Scientist: The starting design is a nanobody against a glutaredoxin domain-containing protein from Chloroflexus, with both chains numbered sequentially rather than by an antibody scheme.

Target: MAWQLTLYSAADCDDTAQTRALLHERQIVFHEHSIDHDPVAEQFVVFINGGYRSTPTLVFAAGRFKLVVTEPTEAELETALQIAAGLPPAH

Starting nanobody: QVQLQESGGGLVQPGGSLRLSCAASGSIFSALDFGWYRQTPGNQRELVATIINKNIYIYADSLKGRFTISRENAENTVYLQMNSLKPEDTAIYYCKYVTRRGDGGEEYYWGQGTQVTVSS

How does it sit?

Colleague: All structures and binding effects here are computed predictions, not measurements. The binder's CDR2 runs alongside a target strand, with N55, Y57, Y59 and framework D61 making backbone hydrogen bonds to the target's T70, V68, K66 and R64, respectively. Binder I52, I56 and I58 cover a hydrophobic patch that includes target F65, L67, V69, I83 and L87. Binder Y59 rests on target I48 and V68, while D61 forms a salt bridge with target K66.

Scientist: Is the I58Y variant predicted to be an upgrade or a downgrade for binding?

Colleague: A downgrade. Tyrosine meets the same target residues as isoleucine, F65, L67 and L87, but the binder's L47 loses touch with target F65. The bulkier ring may fit this patch less comfortably. I58 stays.

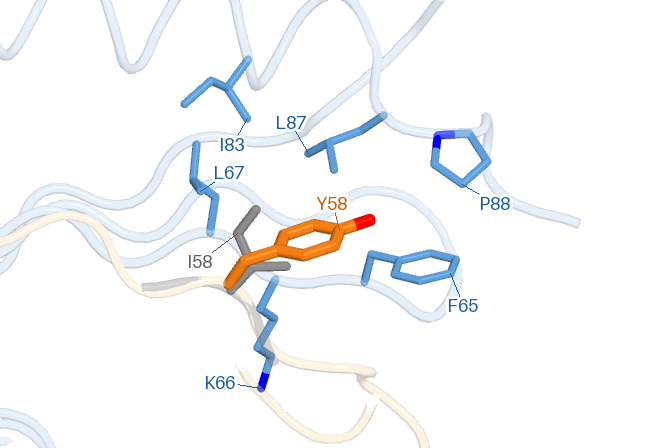
I58Y near target F65, L67 and L87, with the old side chain gray, the new one orange and target residues blue. Each close-up shows one of several predicted models, with close polar atoms joined by dashes; the text follows the consensus of the predictions, so the two can differ.

Scientist: Does I52F retain, exceed or fall short of the starting design's predicted binding?

Colleague: It roughly retains it. Isoleucine leans on target I83, whereas phenylalanine finds no stable partner, so that contact seems to contribute little here. The substitution is not kept.

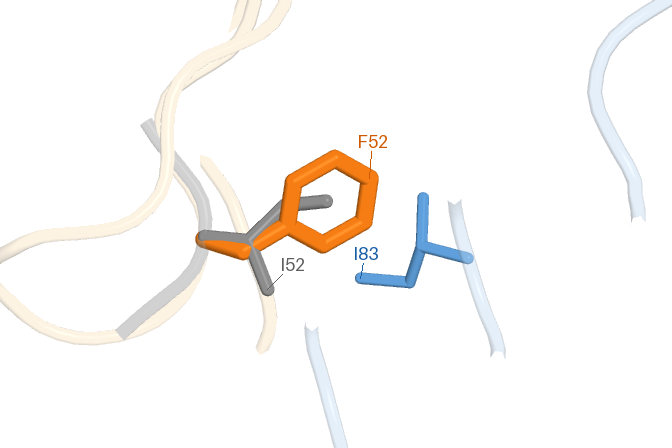
I52F beside target I83.

Scientist: What is the expected impact of I56T with I58V?

Colleague: Predicted binding strength decreases. Binder I56 reaches target L67, V69, T79 and I83, but threonine reaches only L67. Valine at 58 holds target F65 and L87 and lets go of L67. Both side chains shrink, probably leaving the hydrophobic surface less well covered, so the starting design stands.

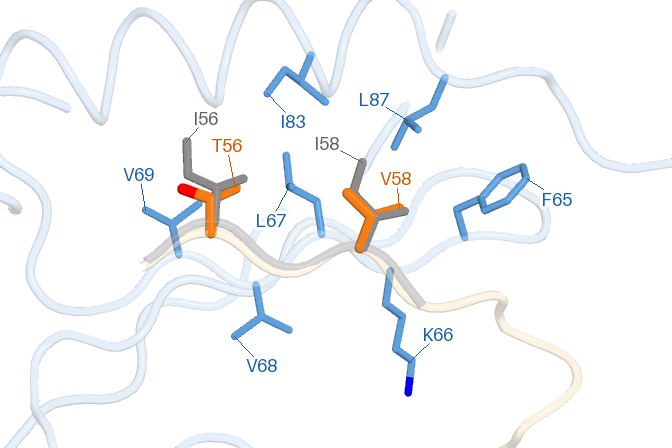
I56T and I58V among target F65, L67, V69, I83 and L87.

Scientist: Is the variant with I58L and T99E modelled as a poorer binder?

Colleague: No, a better one, and both substitutions carry forward. Leucine keeps target F65, L67 and L87, while position 99, in CDR3, has no steady contact before or after. Binder I56 adds target A80, and N55 settles against target E76 but loses its backbone pairing with T70. Leucine's branching may fit better, though its effect cannot be separated from the glutamate's.

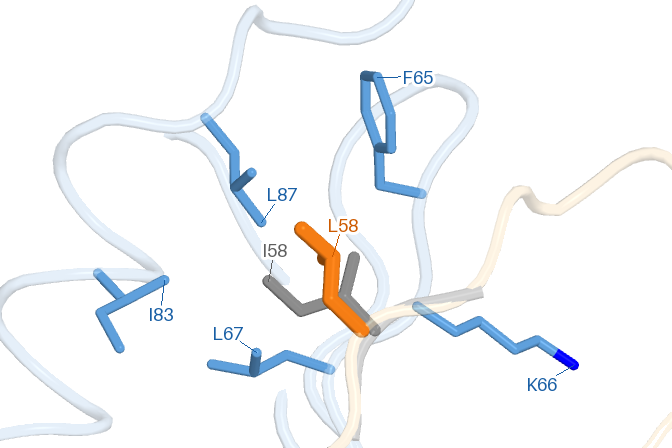
I58L against target F65, L67 and L87.

Scientist: Would Y57F with L58E be an upgrade or a downgrade?

Colleague: A large predicted downgrade. Phenylalanine preserves tyrosine's packing and backbone bond with target V68, but glutamate only grazes the patch that leucine covers, and binder I56 loses target I83. A charge on that oily surface is the likelier cause, since it sheds water without gaining a good partner.

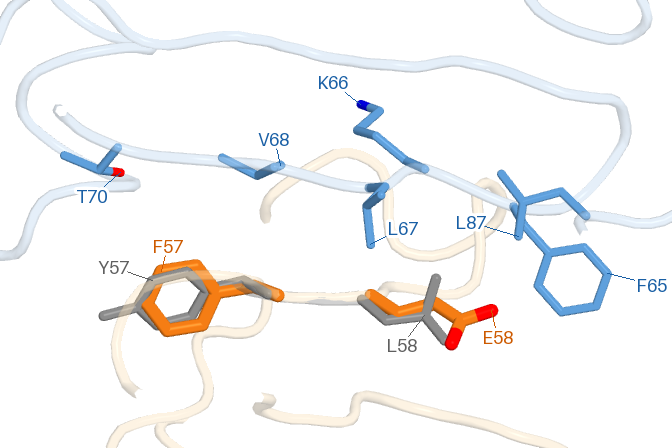
L58E and Y57F near target F65, L67, V68 and L87.

Scientist: How does I52P with Y57E compare with the best design so far?

Colleague: It falls short in predicted binding. Proline only brushes target I83, which binder I56 also loses. Glutamate keeps the backbone bond to target V68 but not the ring's packing against it. Thinner hydrophobic contact could explain the decline, with either substitution responsible.

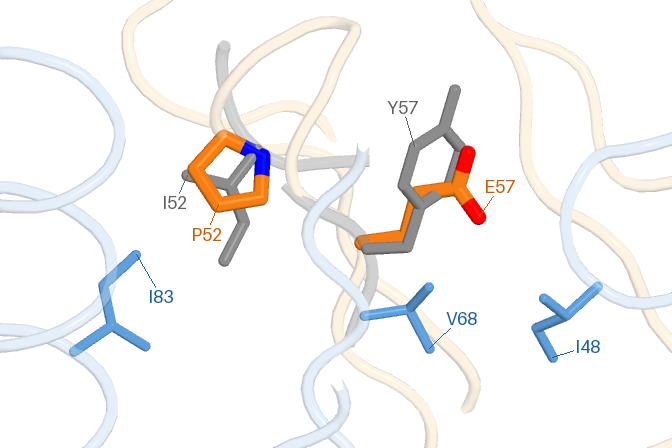
Y57E and I52P with target I48, V68 and I83.

Scientist: What do Y57W and Y59M together do to binding strength?

Colleague: It is predicted to drop sharply. Tryptophan makes the same contacts with target V68 as tyrosine. Methionine keeps the backbone bond to target K66 but gives up packing on I48 and V68, and binder I56 loses target A80 and I83. A flexible chain may be a poor substitute for the flat ring at 59.

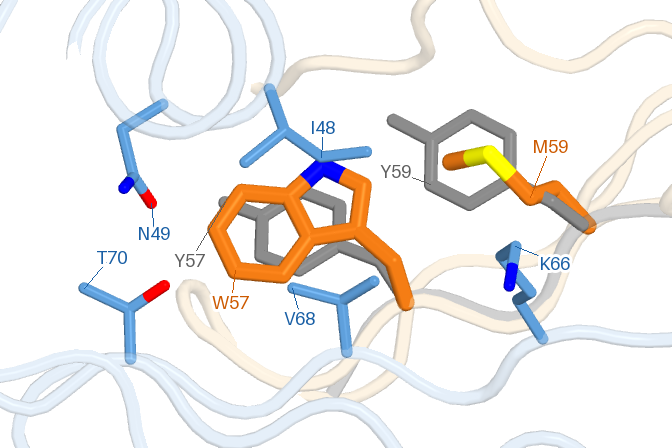
Y57W and Y59M near target I48, K66 and V68.

Scientist: Does I56V with Y59L make a poorer binder?

Colleague: Yes, a far poorer one in the prediction. Valine at 56 retains target V69 but loses L67, T79, A80 and I83. Leucine at 59 keeps target I48 and the K66 backbone bond but misses V68. Both remain hydrophobic, which suggests that reach and shape matter too.

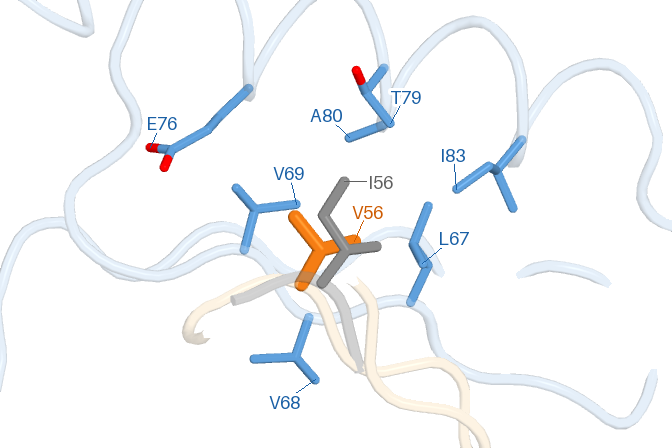
I56V among target L67, V69, T79, A80 and I83.

Scientist: And N55G with Y59W, upgrade or downgrade?

Colleague: A steep predicted downgrade. The variant has no reliable modelled placement, so its contacts cannot be read. Glycine removes the side chain that bonds to target T70 and E76 and may loosen the loop, while tryptophan might crowd target I48 and V68. Both explanations are conjecture.

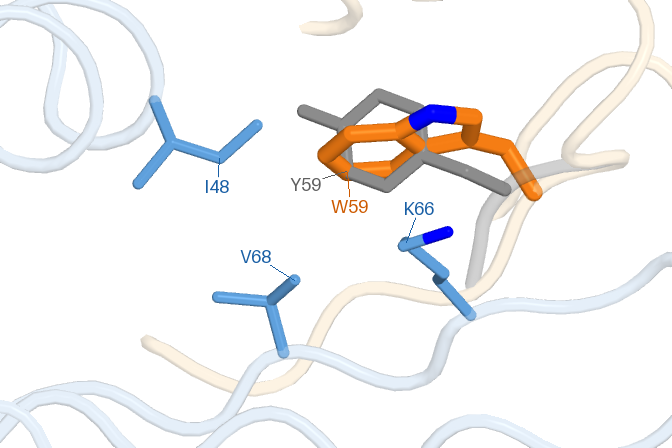
Y59W with target I48, K66 and V68.

Scientist: Does Y57R retain, exceed or fall short of the best design so far?

Colleague: It exceeds it in predicted binding and carries forward. Arginine keeps the backbone bond to target V68 and trades ring packing for hydrogen bonds to target N49, T70 and the backbone of I48. Binder N55 regains its backbone pairing with target T70, although I56 loses target L67 and V69. Arginine's length and multiple hydrogen-bond donors appear to suit these polar groups beside the strand.

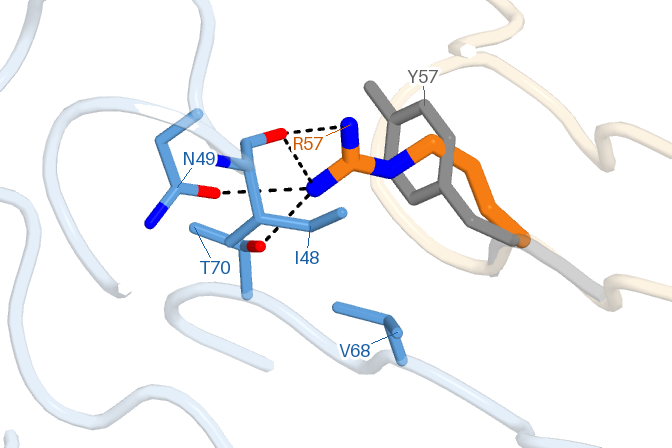
Y57R with target I48, N49, V68 and T70.

Scientist: What is the impact of N55T with Y59Q?

Colleague: Predicted binding strength decreases greatly. Threonine keeps the backbone pairing with target T70 and a hydrogen bond to E76, but loses asparagine's other T70 contacts. Glutamine holds the backbone bond to target K66 while abandoning I48 and V68. Again a large decline accompanies loss of the ring at 59, though never in isolation.

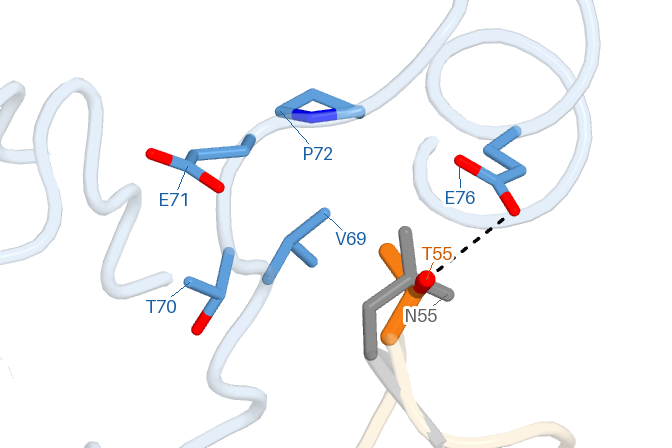
N55T near target T70, P72 and E76.

Scientist: Is I52Y with K54P expected to bind more poorly?

Colleague: No, better, and both are kept. Isoleucine at 52 by now only skims target I83, and tyrosine packs against it. Position 54 has no steady contact either way, though proline may stiffen the CDR2 turn. Binder N55 loses one hydrogen bond to target T70, and D61 loses target F65. Since phenylalanine at 52 is neutral earlier, a ring alone may not explain the gain.

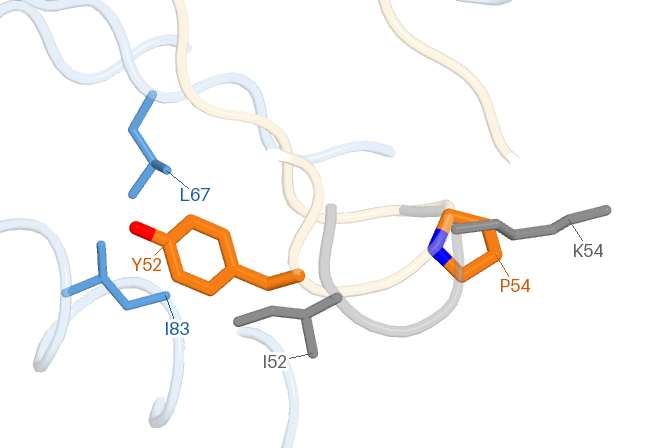
I52Y and K54P near target L67 and I83.

Scientist: Is D33N with N53R an upgrade or a downgrade?

Colleague: A predicted upgrade, and both carry forward. Position 33, in CDR1, makes no stable contact in either form. Asparagine at 53 just brushes target E76, and arginine brushes E76 and T79. Binder N55 recovers its bond to target T70, and I56 regains target V69. A more positive binder might suit acidic E76, but the contacts offer no clear explanation.

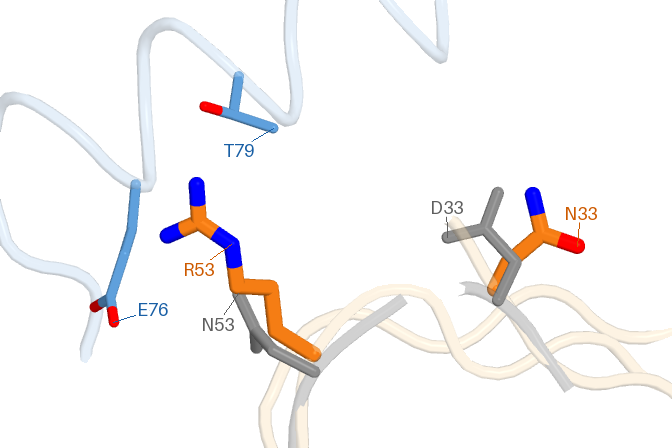
N53R and D33N, with target E76 and T79.

Scientist: Does N55D with R57P match the best design so far?

Colleague: It falls far short in predicted binding, with no trustworthy pose. Proline lacks the backbone NH used in strand pairing at target V68, and cannot replace arginine's side-chain bonds. Aspartate would put a negative charge near target E76. Either could plausibly disrupt the interface.

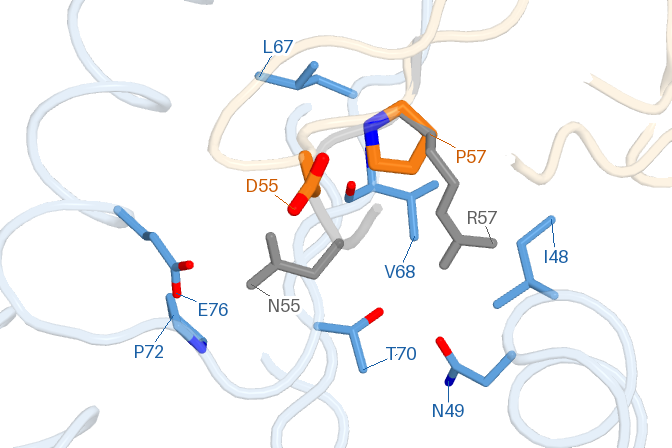
R57P and N55D, laid onto the earlier design's pose, near target I48, N49, V68, T70 and E76.

Scientist: How do R57F and L58Y affect binding strength?

Colleague: It decreases in the prediction. Phenylalanine packs on target I48 and V68 but forfeits arginine's side-chain hydrogen bonds. Tyrosine at 58 adds target I83 to leucine's partners, and binder R53 gains a salt bridge to target E76, while Y59 loses target I48. The new contacts apparently do not compensate, consistent with the single substitutions favoring arginine at 57 and disfavoring tyrosine at 58.

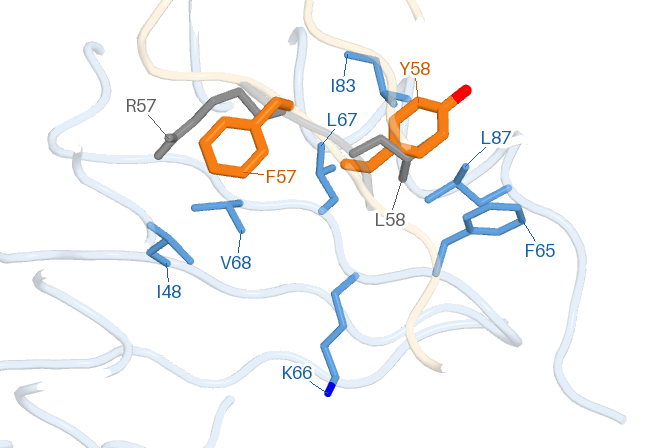
R57F and L58Y among target I48, F65, L67, V68, I83 and L87.

Scientist: Is the variant with Y52N and N55W a poorer binder?

Colleague: Yes, it is predicted to be much poorer. Asparagine at 52 loses target I83. Tryptophan keeps the backbone pairing with target T70 but swaps side-chain hydrogen bonds for packing on V69, E76 and T79. Binder I56 shifts from target E76 and T79 to L67 and A80, perhaps pushed by the large ring. Either substitution could contribute.

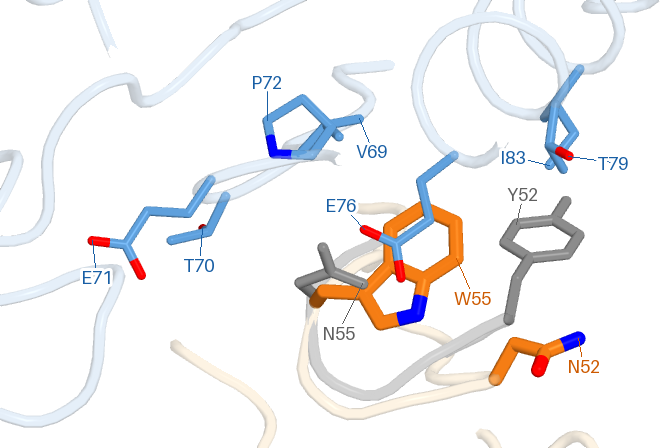
N55W and Y52N near target V69, T70, E76, T79 and I83.

Scientist: Is R53A with Y59F an upgrade or a downgrade?

Colleague: Neither, a sideways move in predicted binding, so it is not adopted. Alanine drops arginine's faint contacts with target E76 and T79. Phenylalanine preserves the packing on target I48 and V68 and the backbone bond to K66. That suggests the ring at 59 matters more than its hydroxyl, and that R53 is dispensable.

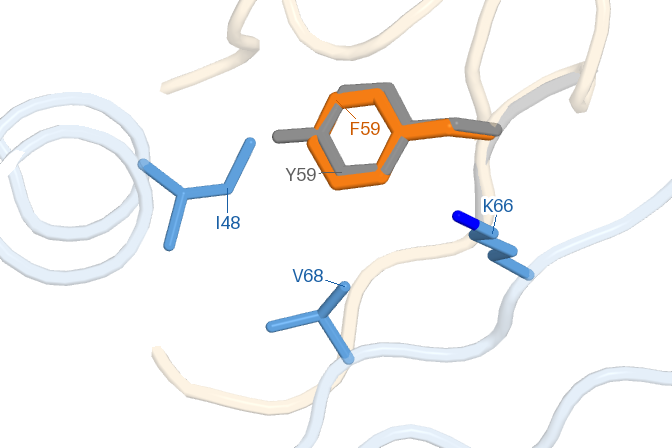
Y59F against target I48, K66 and V68.

Scientist: Does N55A retain, exceed or fall short of the best design so far?

Colleague: It about retains the predicted binding, and N55 stays. Alanine loses the side-chain bonds to target T70 and E76 but keeps the backbone pairing with T70, while binder I56 gains target L67 and A80. Those side-chain bonds seem expendable, so their loss alone is unlikely to explain the earlier declines involving position 55.

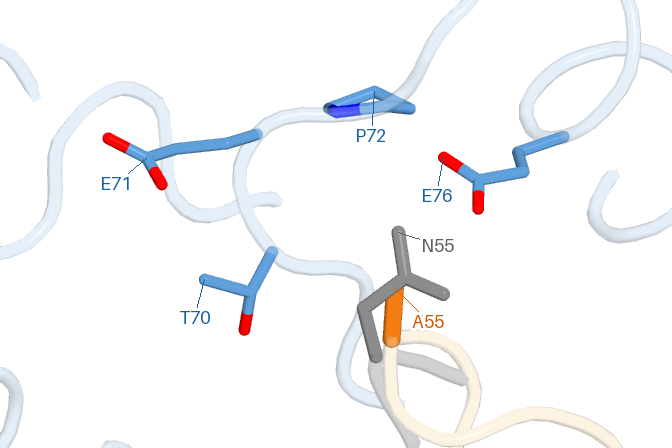
N55A near target T70, P72 and E76.

Scientist: Which design is best overall?

Colleague: The one carrying D33N, I52Y, N53R, K54P, Y57R, I58L and T99E. It is predicted to bind far better than the start, with a confidently modelled interface.

Final nanobody: QVQLQESGGGLVQPGGSLRLSCAASGSIFSALNFGWYRQTPGNQRELVATIYRPNIRLYADSLKGRFTISRENAENTVYLQMNSLKPEDTAIYYCKYVERRGDGGEEYYWGQGTQVTVSS

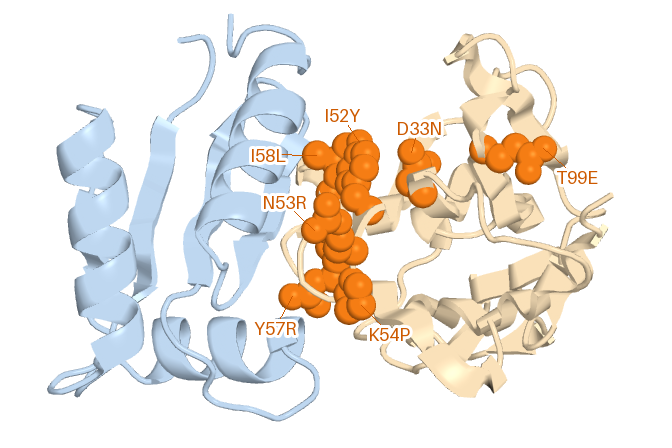
The final complex, with the target pale blue, the binder pale orange and side chains that differ from the start as orange spheres.

Scientist: So what does this target want from a binder?

Colleague: The predictions favor an intact strand pairing, from binder positions 55, 57, 59 and 61 to target T70, V68, K66 and R64, with D61's salt bridge to K66 alongside. They favor isoleucine at binder 56 near target V69 and T79, leucine at 58 on target F65, L67 and L87, and tyrosine or phenylalanine at 59 over target I48 and V68. Arginine at 57, bonding to target I48, N49 and T70, is the one gain isolated to a single substitution. Tyrosine at 52, against target I83, comes paired with proline at 54, and position 55 accepts asparagine or alanine.

They disfavor tyrosine at 58. On the less certain evidence of paired substitutions, they also disfavor a negative charge at 58, smaller side chains at 56, proline at 57, tryptophan or aspartate at 55, and losing the six-membered ring at 59 or enlarging it to tryptophan.